# Side-chain changes at a nanobody interface

The target was a dinitrogenase iron-molybdenum cofactor biosynthesis domain-containing protein from Thermoanaerobacteraceae.

Target sequence: MVKVAVGSNDKVHLSDKHFGMSKFFIIFEVDENSNFKKVEERENPYGDGKHRHAETEEIMEVLKDCDVLIGKSMGKESQRRIKEEWNKTPIVAKEVEMVEEAMKFYCEKYL

Starting nanobody, numbered sequentially: DVQLVESGGGVVQPGGSLRLSCVASGYTSGINTYGWYRQAPGKEREKVAHIISSGSTGYADSAKGRFTISRDESKNTVYLQMNSLRPEDTAAYYCRAVDIQRQEIYWGQGTLVTVSS

Predicted complex (target, then binder):
């Protein structure tokens, strides 16, 4: 089972700001057949969608149970640390607008 | 650049077993997902199984309960253990690797599996 977190400010669209600024992380489980379902709409205590954003360590605290992190924007150093230090997969999906589109893209292209 | 070399294919009777191997070389530290796909004559290539860097796995319905994907990181090798083989499993089997950050998908040359009585 793969757990995926998608950054969002309205629970429908990907946040157009840095992943760590997201008000919410929408959590999906991907089953053995590569089908996904939403399992949680998790609040980000470190981001307000506007000015504040979580540092990499704070993201890992909030999302330690997730394998994959999807957003429209993430810093290169944060991406490196997420992959190398926490063994998680950061994905920058600049061209995707909807949370569910991001999940379809991941399951179809990268699984 | 990543190269994938499959082995372990062959001819086996129905109900038999085979283990396929895929050895990865080159820039493998960036690989996020390994997978096995197959293509039978006259059919489109289809997913069989995947394993991601965290160790989580997934299977097509046709493979569930009979096939197992696994990885030996020390050998840069991905395996597909195929049990209870059926004639409809006859296909060329391909290893696939994905580097998400580089947006690269790599394929092996394939290994042929024939299940016949």
């Amino acid at each position: 089972m793969v757990k995926v977190a998608v950054g969002s400010n309205d629970k429908v669209h990907l946040s157009d700001k840095h992943f760590g600024m997201s008000k919410f992380f929408i959590i999906f489980e991907v089953d053995e057949n590569s089908n996904f379902k939403k399992v949680e709409e998790r609040e980000n205590p470190y981001g307000d969608g506007k000015h504040r954003h979580a540092e990499t360590e704070e993201i890992m605290e909030v999302l330690k149970d997730c394998d994959v992190l999807i957003g429209k924007s993430m810093g290169k150093e944060s991406q490196r640390r997420i992959k190398e230090e926490w063994n998680k997969t950061p994905i920058v999906a600049k061209e995707v607008e909807m949370v569910e589109e991001a999940m379809k893209f991941y399951c179809e292209k990268y699984l | 650049d990543v190269q994938l070399v499959e082995s372990g294919g062959g001819v086996v009777q129905p109900g038999g077993s085979l283990r396929l191997s895929c050895v990865a070389s080159g820039y493998t530290s960036g690989i996020n997902t390994y997978g096995w796909y197959r293509q039978a004559p006259g059919k489109e290539r289809e997913k069989v199984a995947h394993i991601i860097s965290s160790g989580s796995t997934g299977y097509a319905d046709s493979a569930k309960g009979r096939f197992t994907i696994s990885r030996d990181e020390s050998k840069n090798t991905v395996y597909l253990q195929m049990n209870s083989l059926r004639p409809e499993d006859t296909a060329a089997y391909y290893c696939r690797a994905v580097d998400i950050q580089r947006q690269e998908i790599y394929w092996g040359q394939g290994t042929l599996v024939t299940v016949s009585s």

All structures and binding outcomes described here were predicted computationally rather than measured.

## The loops facing the target's termini and K83

The first candidate changed the starting binder, the initial baseline, by T33V, S54D and I100P. T33 had hydrogen-bonded to the target's Y110 backbone and rested against its L111, S54 had grazed target D67, and I100 had packed against target I91 and Y110. The changes were predicted to impair binding severely. No reliable complex emerged, perhaps because proline distorted CDR3 or aspartate repelled D67.

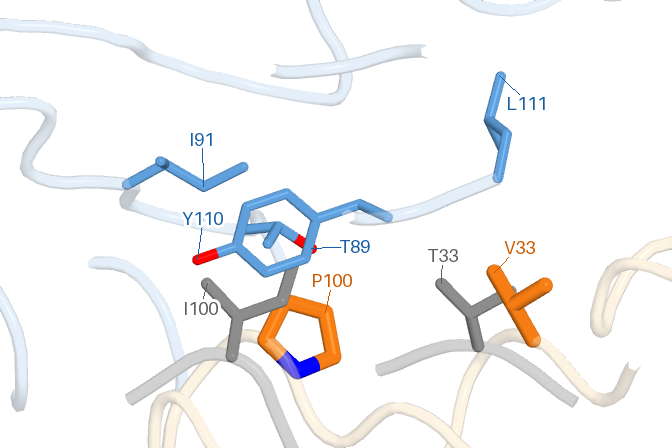
Binder changes I100P and T33V near target T89, I91, Y110 and L111, with old side chains gray, new ones orange and target residues blue. Throughout, dashed lines are the polar contacts of just the one model drawn; the discussion ignores those that don't recur across predictions.

The second candidate combined G30S, I52T and Q101K. Binder I52 had leaned on target V2, while G30 and Q101 had brushed target K83, and Q101 also target P90. It came out far behind in the prediction. Its placement was uncertain, although a lysine near K83 could plausibly have caused repulsion.

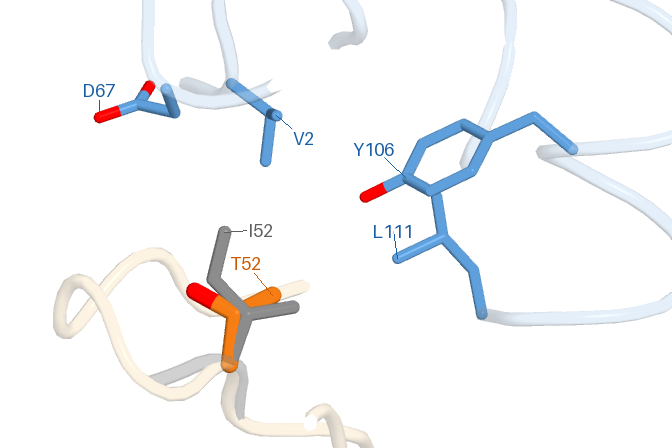
I52T, overlaid on the baseline pose, with target V2, D67, Y106 and L111.

Next came S54K, Y59H and I105R. Binder Y59 had shared a backbone hydrogen bond with target E32, whereas S54 and I105 had scarcely reached target D67 and K109, respectively. The set was predicted to be deleterious. Without a dependable model of the complex, contacts could not identify the responsible change.

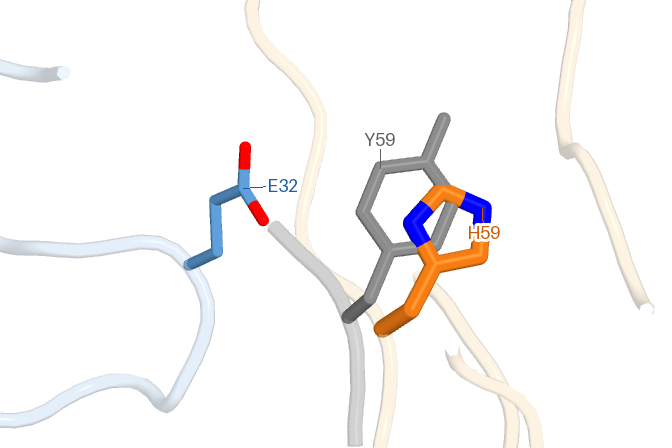
Y59H beside target E32.

The fourth candidate carried I31K, Y59P and I100V, altering binder residues that had skimmed target K83, bonded to its E32 backbone and packed against its I91 and Y110, respectively. The modelled interface deteriorated sharply, leaving no well-defined arrangement. Proline lacks an amide hydrogen and may have disrupted backbone pairing, though the added charge and shortened side chain were also suspects.

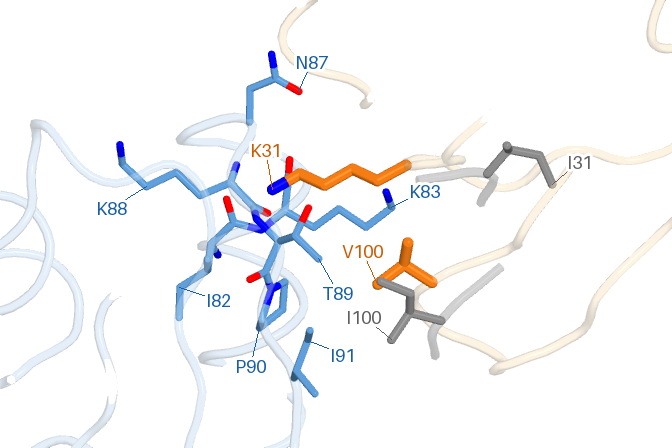
I100V and I31K, overlaid on the baseline pose, with target residues including K83, T89 and I91.

## CDR1 and its neighbours

G30S was then made alone, at a binder glycine in marginal contact with target K83. It was predicted to be neutral, and the baseline was kept. Serine touched K83 just as lightly, suggesting room for a small side chain and pointing to the other changes in the second candidate.

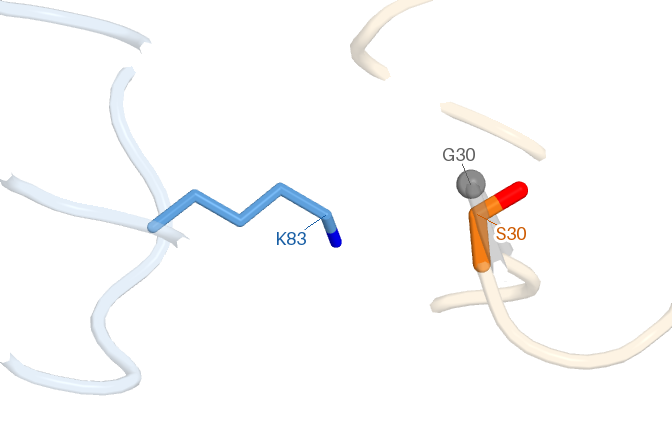
G30S beside target K83.

I31G removed a binder side chain that had only grazed target K83. The change was predicted to be harmful, and the binder could no longer be placed reliably. So faint a contact did not explain this; isoleucine may instead have supported the shape of CDR1.

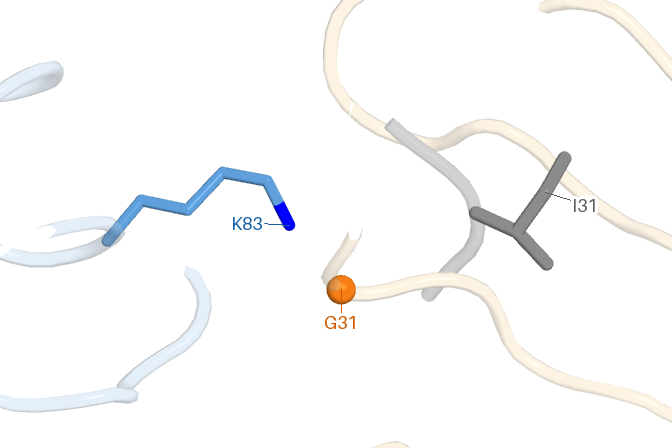
I31G, overlaid on the baseline pose, with target K83.

N32D replaced a binder asparagine lying at the fringe of target K83 and T89. It was predicted to improve binding greatly and entered the baseline. D32 formed a salt bridge with K83 and packed against T89, while the backbone of binder G30 gained a hydrogen bond to K83. Aspartate is nearly the same shape as asparagine, so it probably supplied a complementary charge without demanding more space.

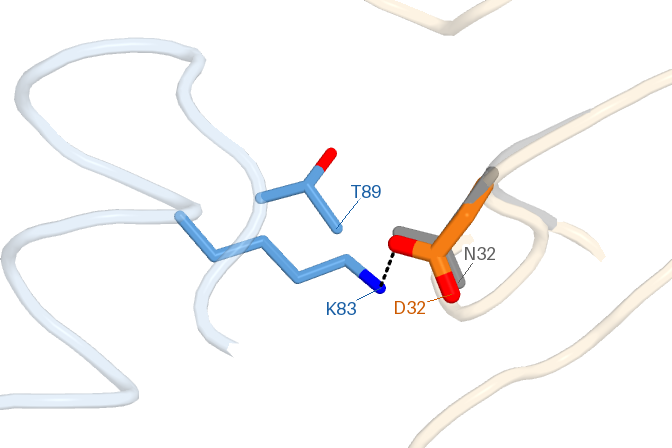
N32D with target K83 and T89.

On this baseline, S29N, D32E and T33Y were introduced together. Binder S29 had brushed target K83, D32 had held the salt bridge, and T33 had bonded to the target's Y110 backbone. The candidate fell far behind in the prediction, with no trustworthy binding mode. Glutamate retained the charge but may have been too long, or tyrosine may have crowded the target's C-terminus.

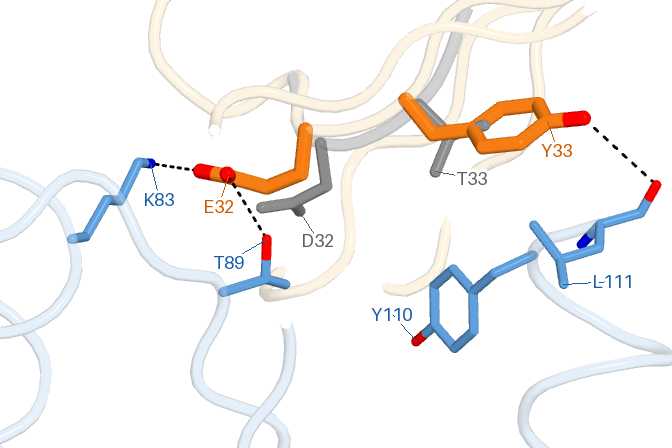
D32E and T33Y with target K83, T89, Y110 and L111.

## Around the target's hydrophobic patch and chain ends

The ninth candidate joined S54D, I100P and Q101R. In the baseline, binder S54 and Q101 had hydrogen-bonded to target D67 and Q79, respectively, and I100 had lain against target I91 and Y110. The combination was predicted to be strongly deleterious. No convincing complex remained, and the recurrence of S54D with I100P again suggested charge repulsion or loop distortion without separating them.

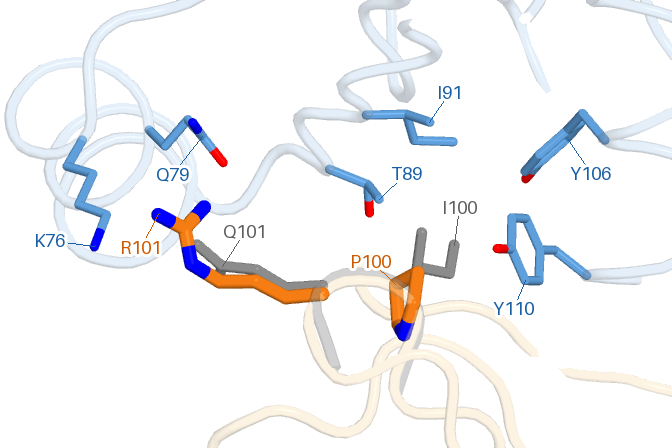
I100P and Q101R, overlaid on the baseline pose, with target residues including Q79, I91 and Y110.

I100F alone altered the binder's contact with target I91 and Y110. It was predicted to impair binding severely, and the pose became uncertain. Since phenylalanine is also hydrophobic, the site probably selected for shape, accommodating branched isoleucine better than a broad, rigid ring.

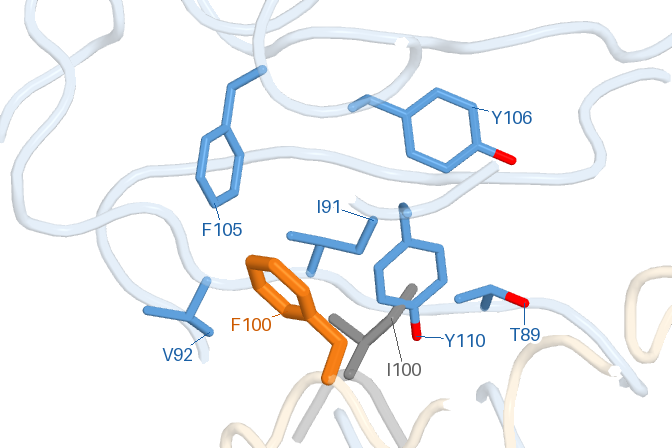
I100F among target T89, I91, V92, F105, Y106 and Y110.

T33V by itself replaced the binder threonine that had bonded to the target's Y110 backbone. It was predicted to be harmless but was not adopted. Valine packed against target L111, and a hydrogen bond from binder R96 moved from the target's L111 backbone to that of Y110. The nonpolar contact apparently offset the loss of the hydroxyl.

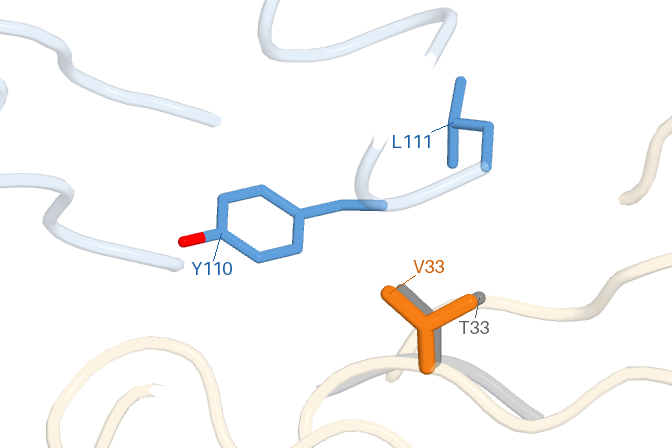
T33V with target Y110 and L111.

The twelfth candidate comprised I52T, S56N and Q101R. Binder I52 had packed against target V2 and D67, S56 had touched V2 and bonded to the target's M1 backbone, and Q101 had bonded to target Q79. The modelled interface deteriorated markedly. T52 merely skimmed target L111, while N56 and R101 rested on V2 and Q79 without the former hydrogen bonds. Binder G30 also lost its bond to target K83, so the penalty may have reflected accumulated polar losses.

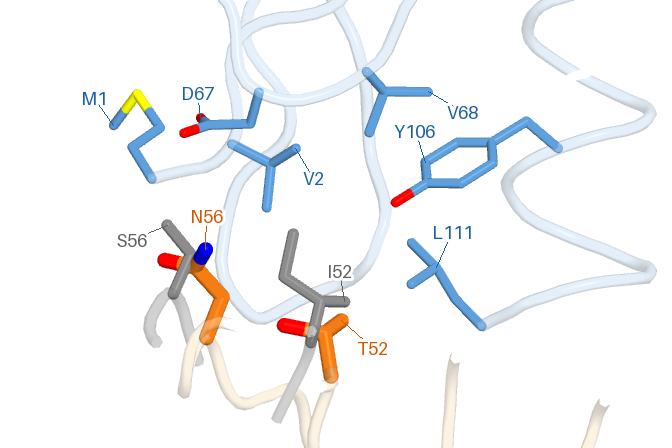
S56N and I52T with target residues including M1, V2, D67 and L111.

R96Q shortened a binder side chain that had hydrogen-bonded to the backbone of target K109 and L111. This candidate came out behind in the prediction. Glutamine made no persistent target contact, probably because it lacked the reach and positive charge that suit arginine to the exposed backbone oxygens at a helix end.

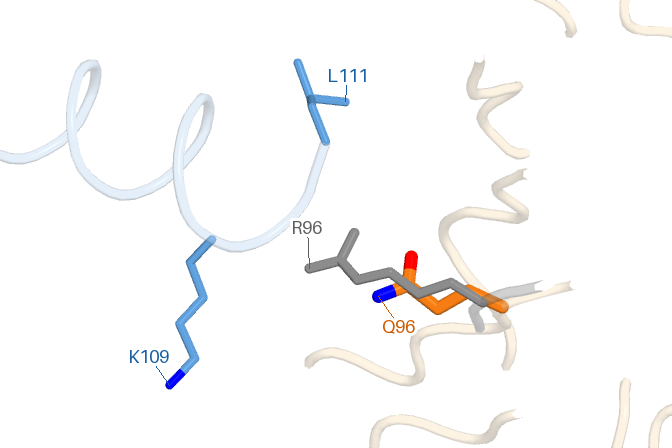
R96Q with target K109 and L111.

## The surfaces near target Q79, D67 and E32

Another candidate combined T33V, S54N and Q101M, at binder residues that had hydrogen-bonded to the target's Y110 backbone, D67 and Q79, respectively. The changes were predicted to be beneficial, and all joined the baseline. V33 packed against target L111, N54 kept a bond to D67, and M101 lay against target Q79 and K83. Binder I52 and I100 gained packing with target L111 and T89, respectively, and the R96 bond shifted as before. Because T33V alone had been neutral, the gain probably involved the other changes, perhaps through flexible methionine fitting the aliphatic parts of Q79 and K83.

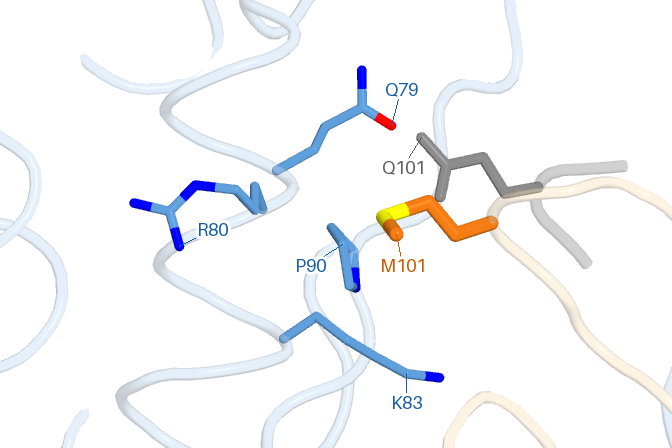
Q101M with target Q79, R80, K83 and P90.

G30S, I52T and N54K followed. Binder G30 had bonded through its backbone to target K83, I52 had contacted target V2 and L111, and N54 had bonded to target D67. The modelled interface improved, and this candidate became the baseline. K54 formed a salt bridge with D67, packed against target N87 and bonded to its backbone, despite the like charge of target K88 nearby. S30 preserved the backbone bond, T52 made only faint contacts, and binder M101 reached target P90. Lysine plausibly outweighed the packing lost at position 52, although its contribution was not isolated and it had not rescued the third candidate.

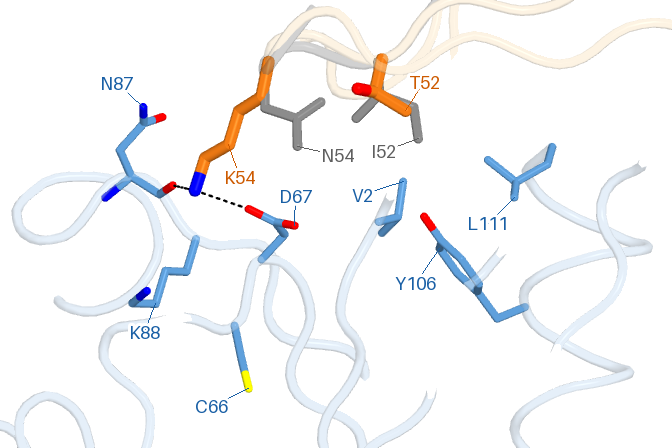
N54K and I52T with target residues including V2, D67, N87, K88 and L111.

G58R replaced a binder glycine that had lightly touched target E32. It was predicted to be very harmful and was discarded. No reliable pose was found, suggesting that arginine's bulk, beside the backbone pairing of binder Y59, overrode any attraction to E32.

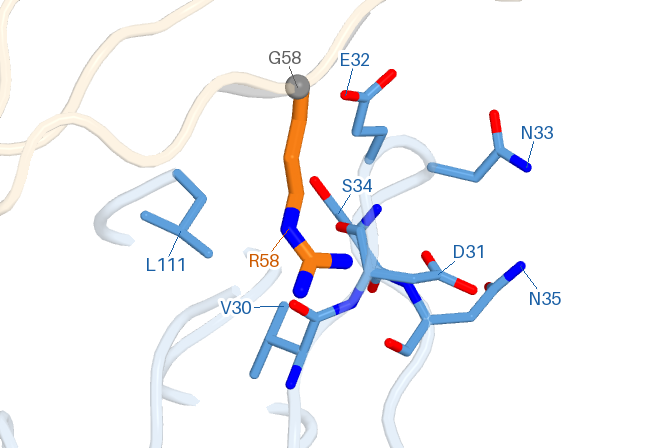
G58R, overlaid on the baseline pose, with target residues including D31, E32, N33 and S34.

## The interface as a whole

The best design was the fifteenth candidate, which carried G30S, N32D, T33V, I52T, S54K and Q101M. It came out far ahead of the starting nanobody in the prediction, with a confidently modelled interface.

Final sequence: DVQLVESGGGVVQPGGSLRLSCVASGYTSSIDVYGWYRQAPGKEREKVAHITSKGSTGYADSAKGRFTISRDESKNTVYLQMNSLRPEDTAAYYCRAVDIMRQEIYWGQGTLVTVSS

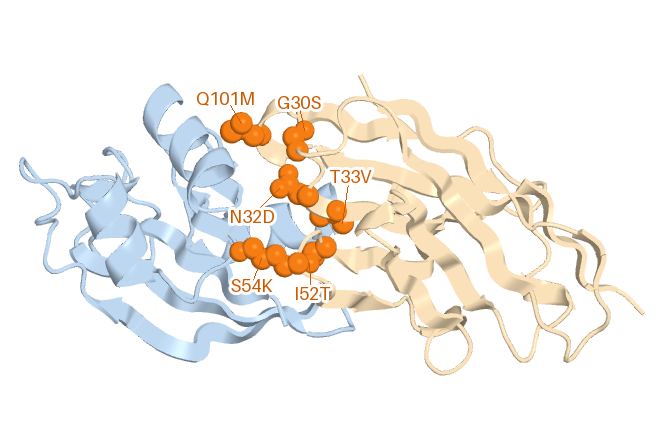
The final complex, with the target pale blue, the binder pale orange and side chains differing from the start as orange spheres.

The predictions favored a binder that surrounded hydrophobic contacts with complementary charges. The clearest preference was for aspartate at binder position 32, opposite target K83. Single changes also supported isoleucine at 100, against target I91 and Y110, and arginine at 96, reaching the target's C-terminal backbone. Lysine at 54, facing target D67, and methionine at 101, along target Q79 and K83, were favored only within combinations.

Binder V33, K47, H50 and V98 covered target Y110 and L111, while binder S56, Y59, K64 and K47 hydrogen-bonded to target M1, E32, N33 and S34, respectively. Small side chains were tolerated at binder positions 30 and 33. The predictions argued directly against glycine at 31, arginine at 58, glutamine at 96 and phenylalanine at 100. Less certainly, since these changes came only in groups, they disfavored larger residues at 32 and 33, aspartate at 54, replacement of S56 or Y59, proline or valine at 100, and a positive charge at 101.